# Side-chain choices in a minibinder for a Fluviicola DUF4890 protein

The target is a DUF4890 domain-containing protein from Fluviicola.

Target sequence: MKTFILAFVFLVGGTAMAQQQAKKEHKTPEQRATGLTQKMTAKLGLDETQKTKIQNINLGIAQKNDAIRNNTSLSRDEKRTQLKETQTSRNSQYKEVLSADQYAKYEAWEKEKREKMQEKRAEKKDTKGGKVAPVEGSEDEL

Starting binder sequence: SDEDEDFWYNVAVEDNEEYQDELDELEEALEEAIANGESAAIIAAIEAQIDAVFDILFPLYDDVKKAYS

Predicted complex (target, then binder):
Amino acid sequence: MKTFILAFVFLVGGTAMAQQQAKKEHKTPEQRATGLTQKMTAKLGLDETQKTKIQNINLGIAQKNDAIRNNTSLSRDEKRTQLKETQTSRNSQYKEVLSADQYAKYEAWEKEKREKMQEKRAEKKDTKGGKVAPVEGSEDEL
Amino acid sequence: SDEDEDFWYNVAVEDNEEYQDELDELEEALEEAIANGESAAIIAAIEAQIDAVFDILFPLYDDVKKAYS
Repeated sequence: MKTFILAFVFLVGGTAMAQQQAKKEHKTPEQRATGLTQKMTAKLGLDETQKTKIQNINLGIAQKNDAIRNNTSLSRDEKRTQLKETQTSRNSQYKEVLSADQYAKYEAWEKEKREKMQEKRAEKKDTKGGKVAPVEGSEDEL
Repeated sequence: SDEDEDFWYNVAVEDNEEYQDELDELEEALEEAIANGESAAIIAAIEAQIDAVFDILFPLYDDVKKAYS
């Protein structure tokens, strides 16, 4: 029986939405690094050497980002600048570990996630919640 | 700009990684359902759950932008 994953997804998405707004524990840097590395391994086909190196990168970045976010001596502008720097550093380190094909897949996967968010955001903005007919200027010629 | 929106998206995902994990799981389930030829009703239900997670995430993304802007 291979359908149990689908039933789990329905329960998590449908019932948990309101409860997730009430309480959700933040993962530790170690948990976030391990989870991201597992996803990257599945998406990119990492070998064991690459997986170990990617895990080390992801842990170091997660820890640095937590330190930046929690540093009360930094202004908002300083935090923004430092978080941009860690993103650039992460991508540079990935390029050194991943093959060109794997890095291209990583970029495509990241771009796809951002584009889906941007599309969903634009869709809801155009119709003030995404539930009303499209903007009546361009698509409603019928 | 697109580069600024990509930056804020990435920061917001790291601040709210549990919802990104849920999106990743739902997207995987959607890919599997399509590949397995699941019914249109099952596919639509997964898509509705994805949409519901974005409804949670968008206010959180706006909060992240406010916190670091």

Every structure and every effect on binding described here is predicted by computer, not measured.

## 1. A52W and I56H

Problem: What happens when A52W and I56H put two rings on the binder's third helix?

Solution: The pair brings a large predicted loss, so the starting sequence remains the working design. Binder A52 has no lasting contact with the target, while I56 rests against target Q21. With a bulky tryptophan and a more polar histidine in their places, the binder can no longer be positioned reliably. Either change could be responsible.

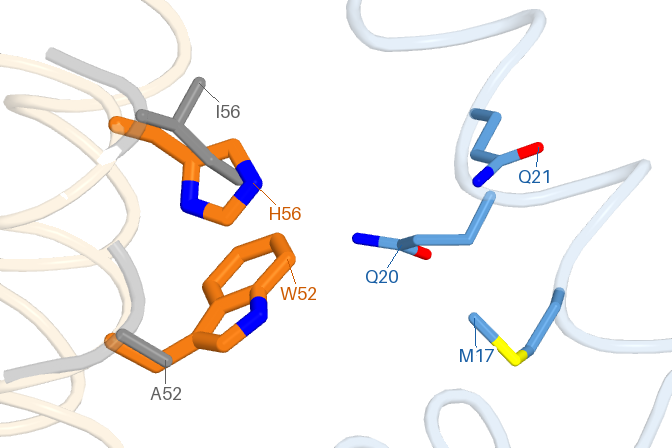
A52W and I56H near target M17, Q20 and Q21, with old side chains in gray, new ones in orange and target residues in blue. Throughout, dashed lines are the polar contacts of just the one model drawn; some don't hold up in repeat predictions, and the text doesn't count them.

## 2. I42E

Problem: How does the third helix take I42E, which swaps a hydrophobic side chain for an acid?

Solution: Predicted binding is about level, and the working design keeps I42. The isoleucine lies against target F10, whereas the glutamate finds no regular partner and the binder shifts. That hydrophobic contact seems to contribute little.

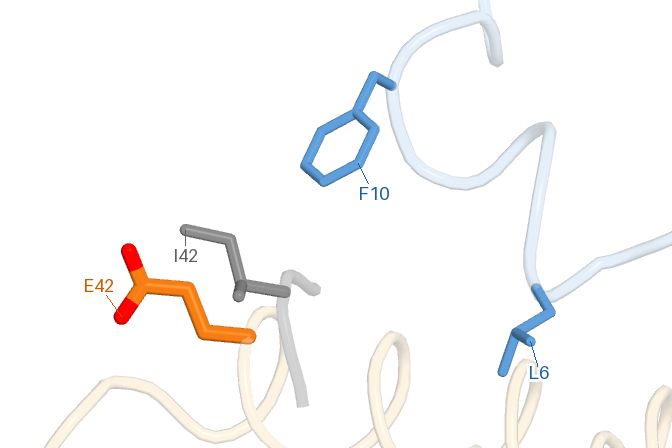
I42E beside target L6 and F10.

## 3. D62L

Problem: What about the opposite kind of swap, D62L, farther along the same helix?

Solution: This is a predicted loss, and D62 stays. The aspartate forms a salt bridge with target R121. Leucine is similar in shape but has no charge to offer the arginine, and the binder's placement becomes uncertain. The charge pair probably helps hold this helix in position.

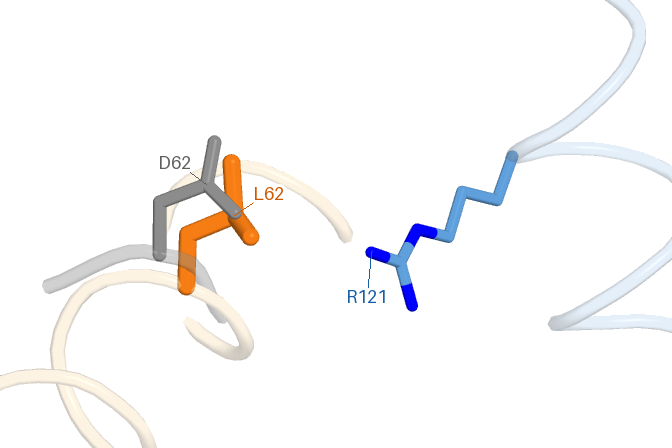
D62L next to target R121.

## 4. A67E

Problem: What does an added acid, A67E, do near the binder's C-terminus?

Solution: It gives a predicted loss and is set aside. The small alanine only grazes target R76. A glutamate might be expected to pair with that arginine, but here the binder moves and E67 makes no sustained contact. The contacts alone do not explain the loss.

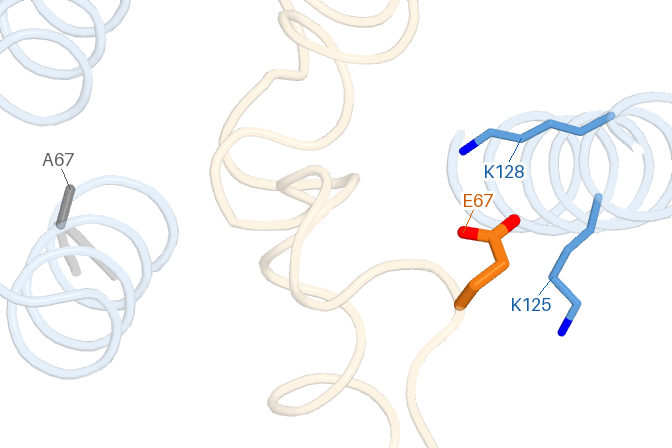
A67E with target K125 and K128, the old binder overlaid on the new pose.

## 5. F7Y

Problem: F7Y adds a hydroxyl to a ring on the binder's first helix. What follows?

Solution: A large predicted loss follows, and the working design keeps F7. The phenylalanine nestles among target R80, L83 and K84, where leucine and the carbon stems of the basic residues can offer a nonpolar surface. With tyrosine, no dependable bound arrangement emerges. The site may lack either room or a hydrogen-bond partner for the hydroxyl.

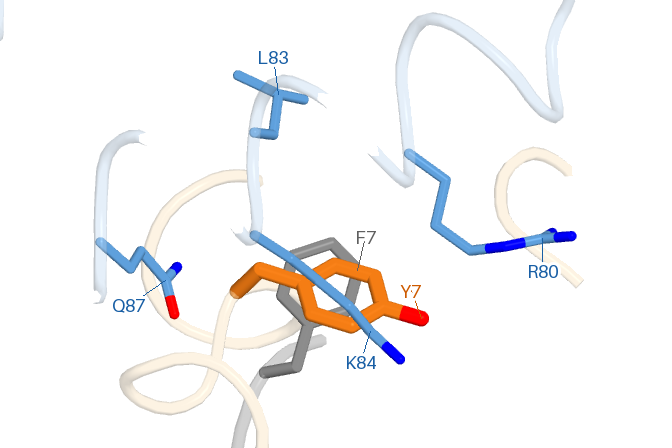
F7Y among target R80, L83, K84 and Q87, the variant overlaid on the earlier design's pose.

## 6. F58N

Problem: What comes of F58N, which replaces a third-helix ring with a small amide?

Solution: The prediction hardly moves, so F58 remains. Its ring lies across target M117, K120, R121 and K124. Asparagine instead makes a backbone-mediated hydrogen bond with R121, and the binder shifts so that its L57 meets target M117. These new contacts may make up for the missing ring.

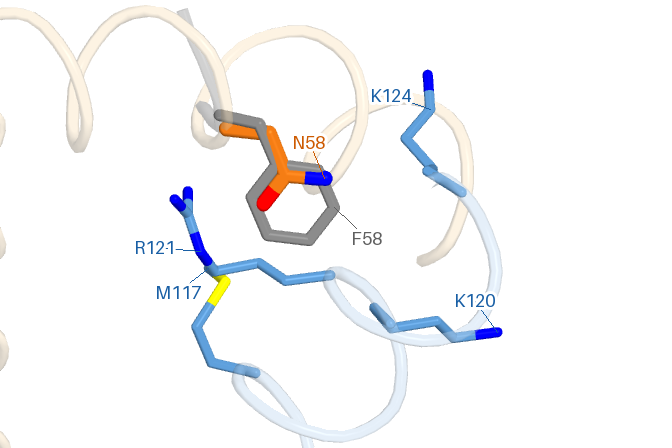
F58N with target M117, K120, R121 and K124.

## 7. E27W and Y68D

Problem: How does the binder fare with E27W on its second helix and Y68D on its third?

Solution: The design suffers a large predicted loss, and neither change is kept. Binder E27 forms a salt bridge with target K116. Binder Y68 fits against target R69, K79 and L83 and has a backbone hydrogen bond with R80. Removing both the charge pair and the ring leaves no trustworthy model of the complex, though this design cannot separate their effects.

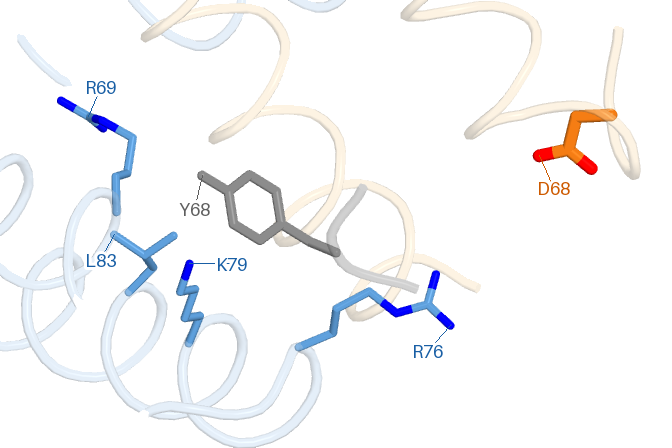
Y68D with target R69, R76, K79 and L83, the variant superimposed on the earlier design's pose.

## 8. Y68A

Problem: What does Y68A do on its own?

Solution: It too causes a large predicted loss, and Y68 stays. Alanine suits a helix and adds no charge, but its methyl group cannot cover the surface that tyrosine occupies on target R69, K79 and L83. The binder again has no clear placement, which suggests that the large aromatic side chain is an anchor.

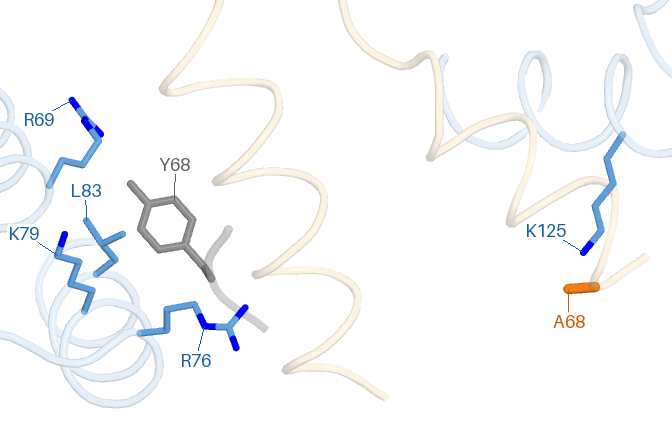
Y68A with target R69, R76, K79 and L83, the variant overlaid on the earlier design's pose.

## 9. E14D

Problem: What is the effect of shortening a first-helix acid by one carbon, with E14D?

Solution: The result is a predicted gain, and E14D enters the working design. The glutamate has a hydrogen bond to target N65 and a salt bridge with target R90, while aspartate keeps only the bridge. Elsewhere, binder E31 comes near the like-charged target E112. Neither difference looks helpful, so the contacts leave this gain unexplained.

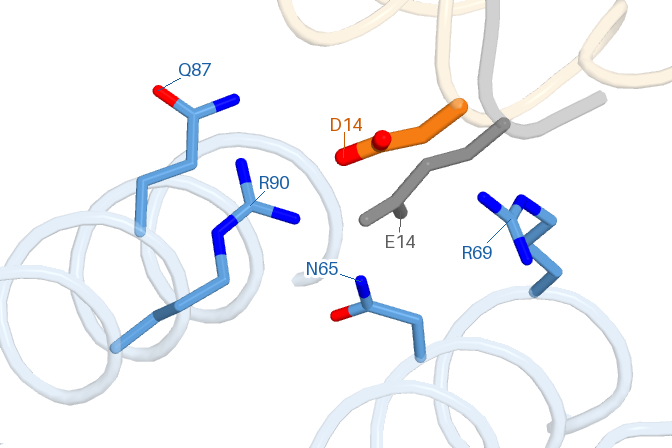
E14D among target N65, R69, Q87 and R90.

## 10. E18D and E27W

Problem: With D14 in place, what do E18D and E27W do on the second helix?

Solution: Together they produce a predicted loss and are dropped. Binder E18 only brushes target E25, H26 and K27, whereas D18 lies against K27 and forms a salt bridge with it. Binder W27 leans on target K113 and K116 but gives up the glutamate's bridge to K116. Binder F7 also loses contact with target Q87. The lost interactions may outweigh the new ones, but neither change can be singled out.

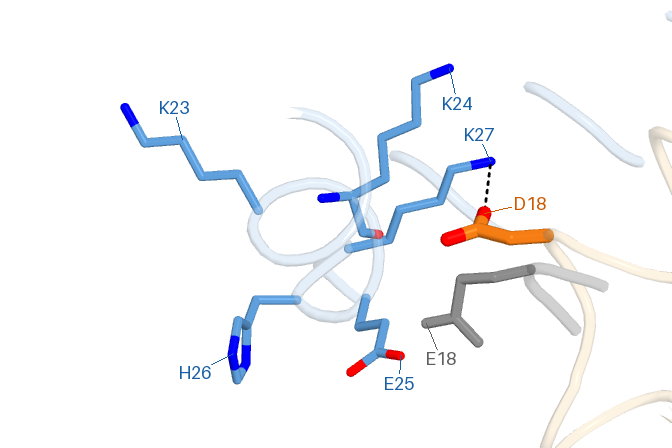
E18D beside the target stretch from K23 to K27.

## 11. E25G and Y68E

Problem: What happens when E25G on the second helix accompanies Y68E on the third?

Solution: The predicted loss is large, and the working design stands. Binder E25 has no regular target partner, while Y68 sits against target K79 and L83 and has a backbone hydrogen bond with R80. The variant cannot be placed with any certainty. Losing the ring is a plausible cause, given Y68A, although glycine may also destabilize the second helix.

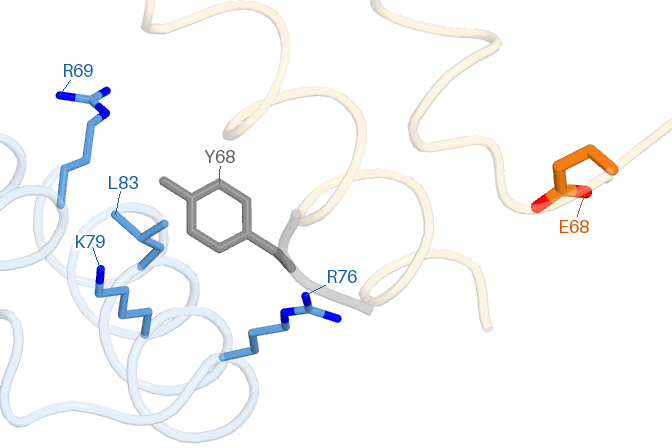
Y68E with target R69, R76, K79 and L83, the variant superimposed on the earlier design's pose.

## 12. D55T and K66M

Problem: D55T and K66M remove opposite charges from the third helix. How does the design respond?

Solution: It shows a predicted loss, so both original residues stay. Binder D55 has a salt bridge with target K124, which threonine only skims. At binder position 66, lysine and methionine alike make glancing contact with target R76. The binder shifts, bringing its F54 against target K116 and taking its F7 off target Q87. The broken bridge is a plausible cause, but it is not tested alone.

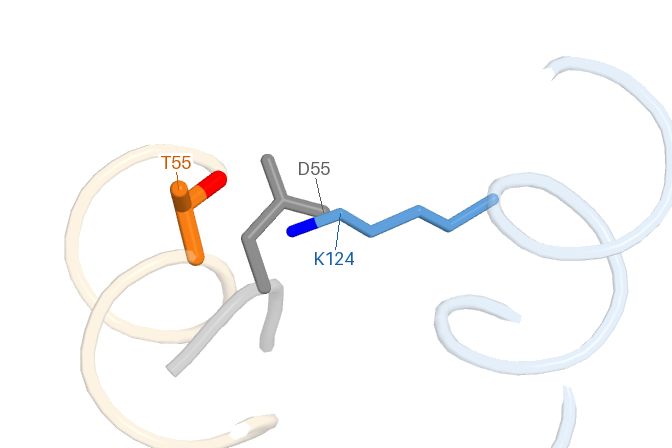
D55T next to target K124.

## 13. D15Q

Problem: What comes of trading a first-helix acid for a longer, neutral amide, with D15Q?

Solution: A predicted gain puts D15Q into the working design. Aspartate forms a salt bridge with target R69, while glutamine stays against that arginine and hydrogen-bonds to it. As the binder shifts, its D14 gains bridges to target R32 and R69, and its E31 moves clear of target E112. There are apparent costs, since D14 nears the acidic target D66 and binder F7 leaves target Q87. The benefit may come from the neighboring acid taking over the charge pairing.

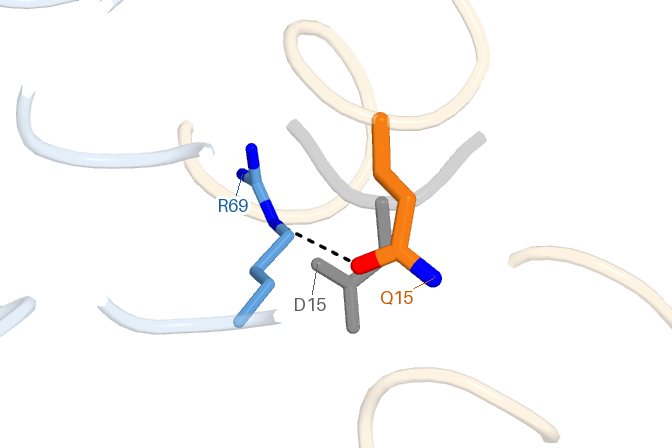
D15Q beside target R69.

## 14. F54Y

Problem: What does an added hydroxyl do on the third helix, in F54Y?

Solution: It yields a predicted gain and is carried forward. Both rings rest on target M117 and K120, so the local contacts offer no clear reason. Elsewhere, binder F7 regains target Q87 and binder Y19 meets target K23, hinting at a subtly better overall fit. The same substitution fares very differently at binder position 7, a reminder that each ring has its own surroundings.

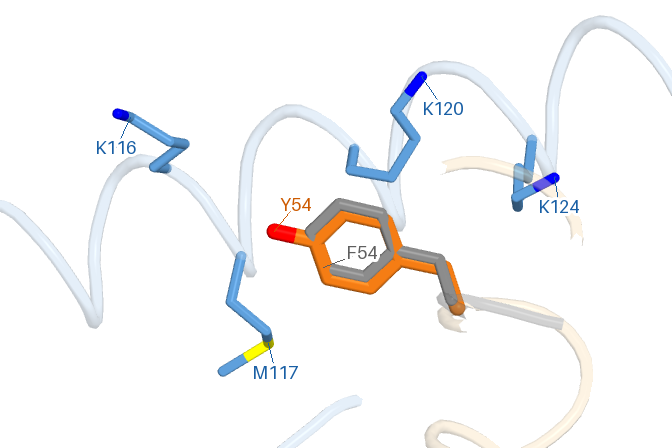
F54Y with target K116, M117, K120 and K124.

## 15. D6I and E17A

Problem: What happens when D6I and E17A replace acids on the first and second helices with nonpolar residues?

Solution: The pair delivers a predicted gain, and both join the working design. Binder I6 lies against target R114, replacing a salt bridge with packing, which an arginine's carbon stem can support. Binder A17 keeps the glutamate's contact with target R32, and binder D14 now presses against that arginine too. Binder N10 gains a hydrogen bond to target Q87 and binder E31 a bridge to target K116, while binder Y19 leaves target K23. The credit cannot be divided between the changes.

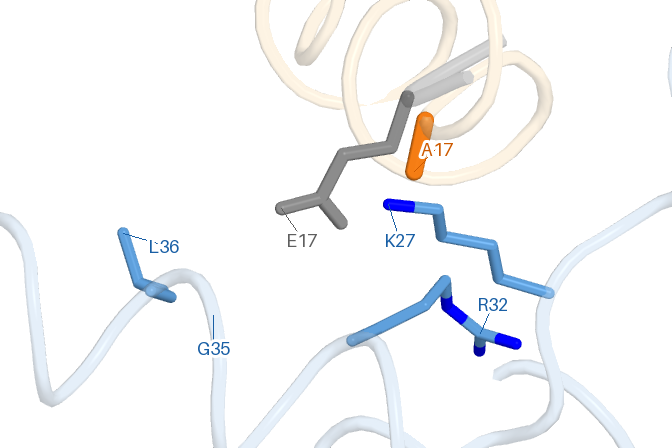
E17A with target K27, R32, G35 and L36.

## 16. E32A

Problem: How does trimming another second-helix acid, with E32A, affect the design?

Solution: Predicted binding is essentially unchanged, and E32 is retained. The glutamate touches target K2, while alanine has no lasting partner. Binder D14 picks up a hydrogen bond to target N65. Either the K2 contact matters little or the new bond offsets its removal.

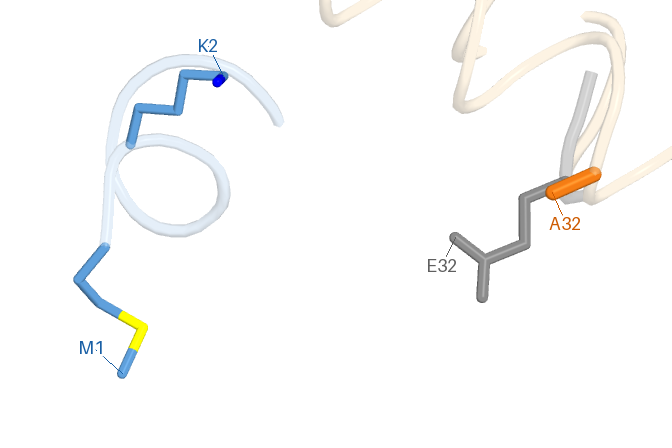
E32A near target M1 and K2.

## 17. Y9W and A67E

Problem: What results from a larger first-helix ring, Y9W, combined with A67E on the third helix?

Solution: There is no clear predicted gain or loss, and neither change is adopted. Tryptophan covers target K113, R114 and M117, as tyrosine does. Binder E67 makes a backbone hydrogen bond with target R76, which alanine only grazes. In the shifted complex, binder D14 bonds to target N65 and binder Y68 settles against target R80, while binder W8 and V11 lose target R80 and L83, respectively. These exchanges may cancel out. A67E alone is a predicted loss in an earlier background, but that does not establish that W9 compensates here.

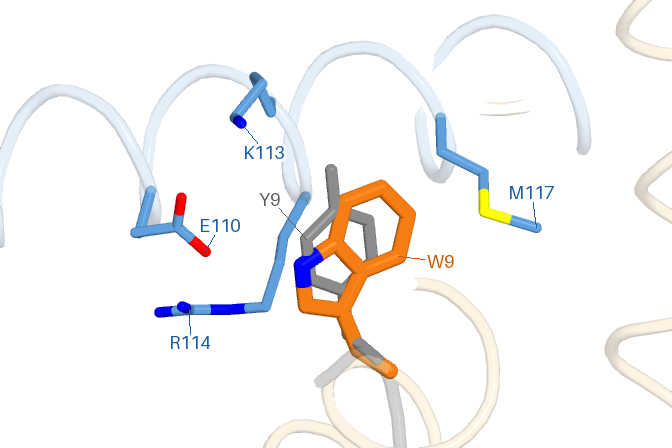
Y9W with target E110, K113, R114 and M117.

## What this target wants from a binder

The best design overall is design 15, which carries D6I, E14D, D15Q, E17A and F54Y and shows a large predicted gain over the start. Its interface is modelled with confidence.

Final binder sequence: SDEDEIFWYNVAVDQNAEYQDELDELEEALEEAIANGESAAIIAAIEAQIDAVYDILFPLYDDVKKAYS

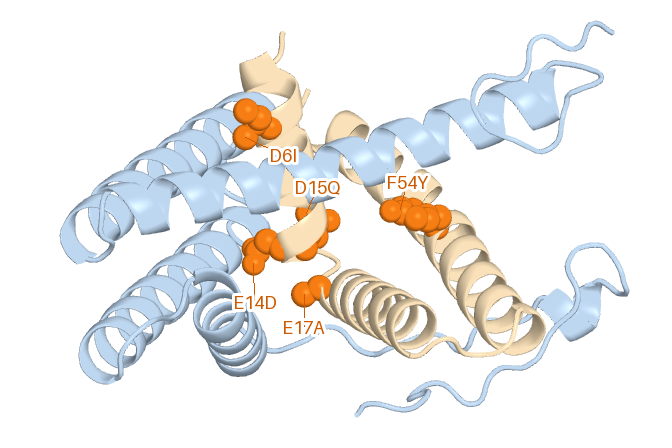
The whole final complex, with the target in pale blue, the binder in pale orange and the side chains that differ from the start as orange spheres.

The target presents a surface rich in lysine and arginine, and the predictions favor a binder that uses both their charged tips and their nonpolar stems. The clearest anchors are binder F7 and Y68, which pack around target L83 and its basic neighbors. Phenylalanine is favored at position 7 and tyrosine at 68. Another group of binder rings, Y9, Y54, F58 and Y61, gathers at target M117 and seems more forgiving: tyrosine is preferred to phenylalanine at 54, and 58 tolerates asparagine.

The predictions also favor acids at particular places on the binder. These include the short D14 near target R32 and R69, D62 opposite target R121, and possibly D55 and E27, whose removal is tested only alongside other changes. More negative charge is not automatically better, since neutral glutamine is preferred at 15, as is the combination of isoleucine at 6 and alanine at 17.

On the same predicted evidence, the changes to avoid are adding a hydroxyl to F7, removing the ring at 68, replacing D62 with leucine, and combining A52W with I56H.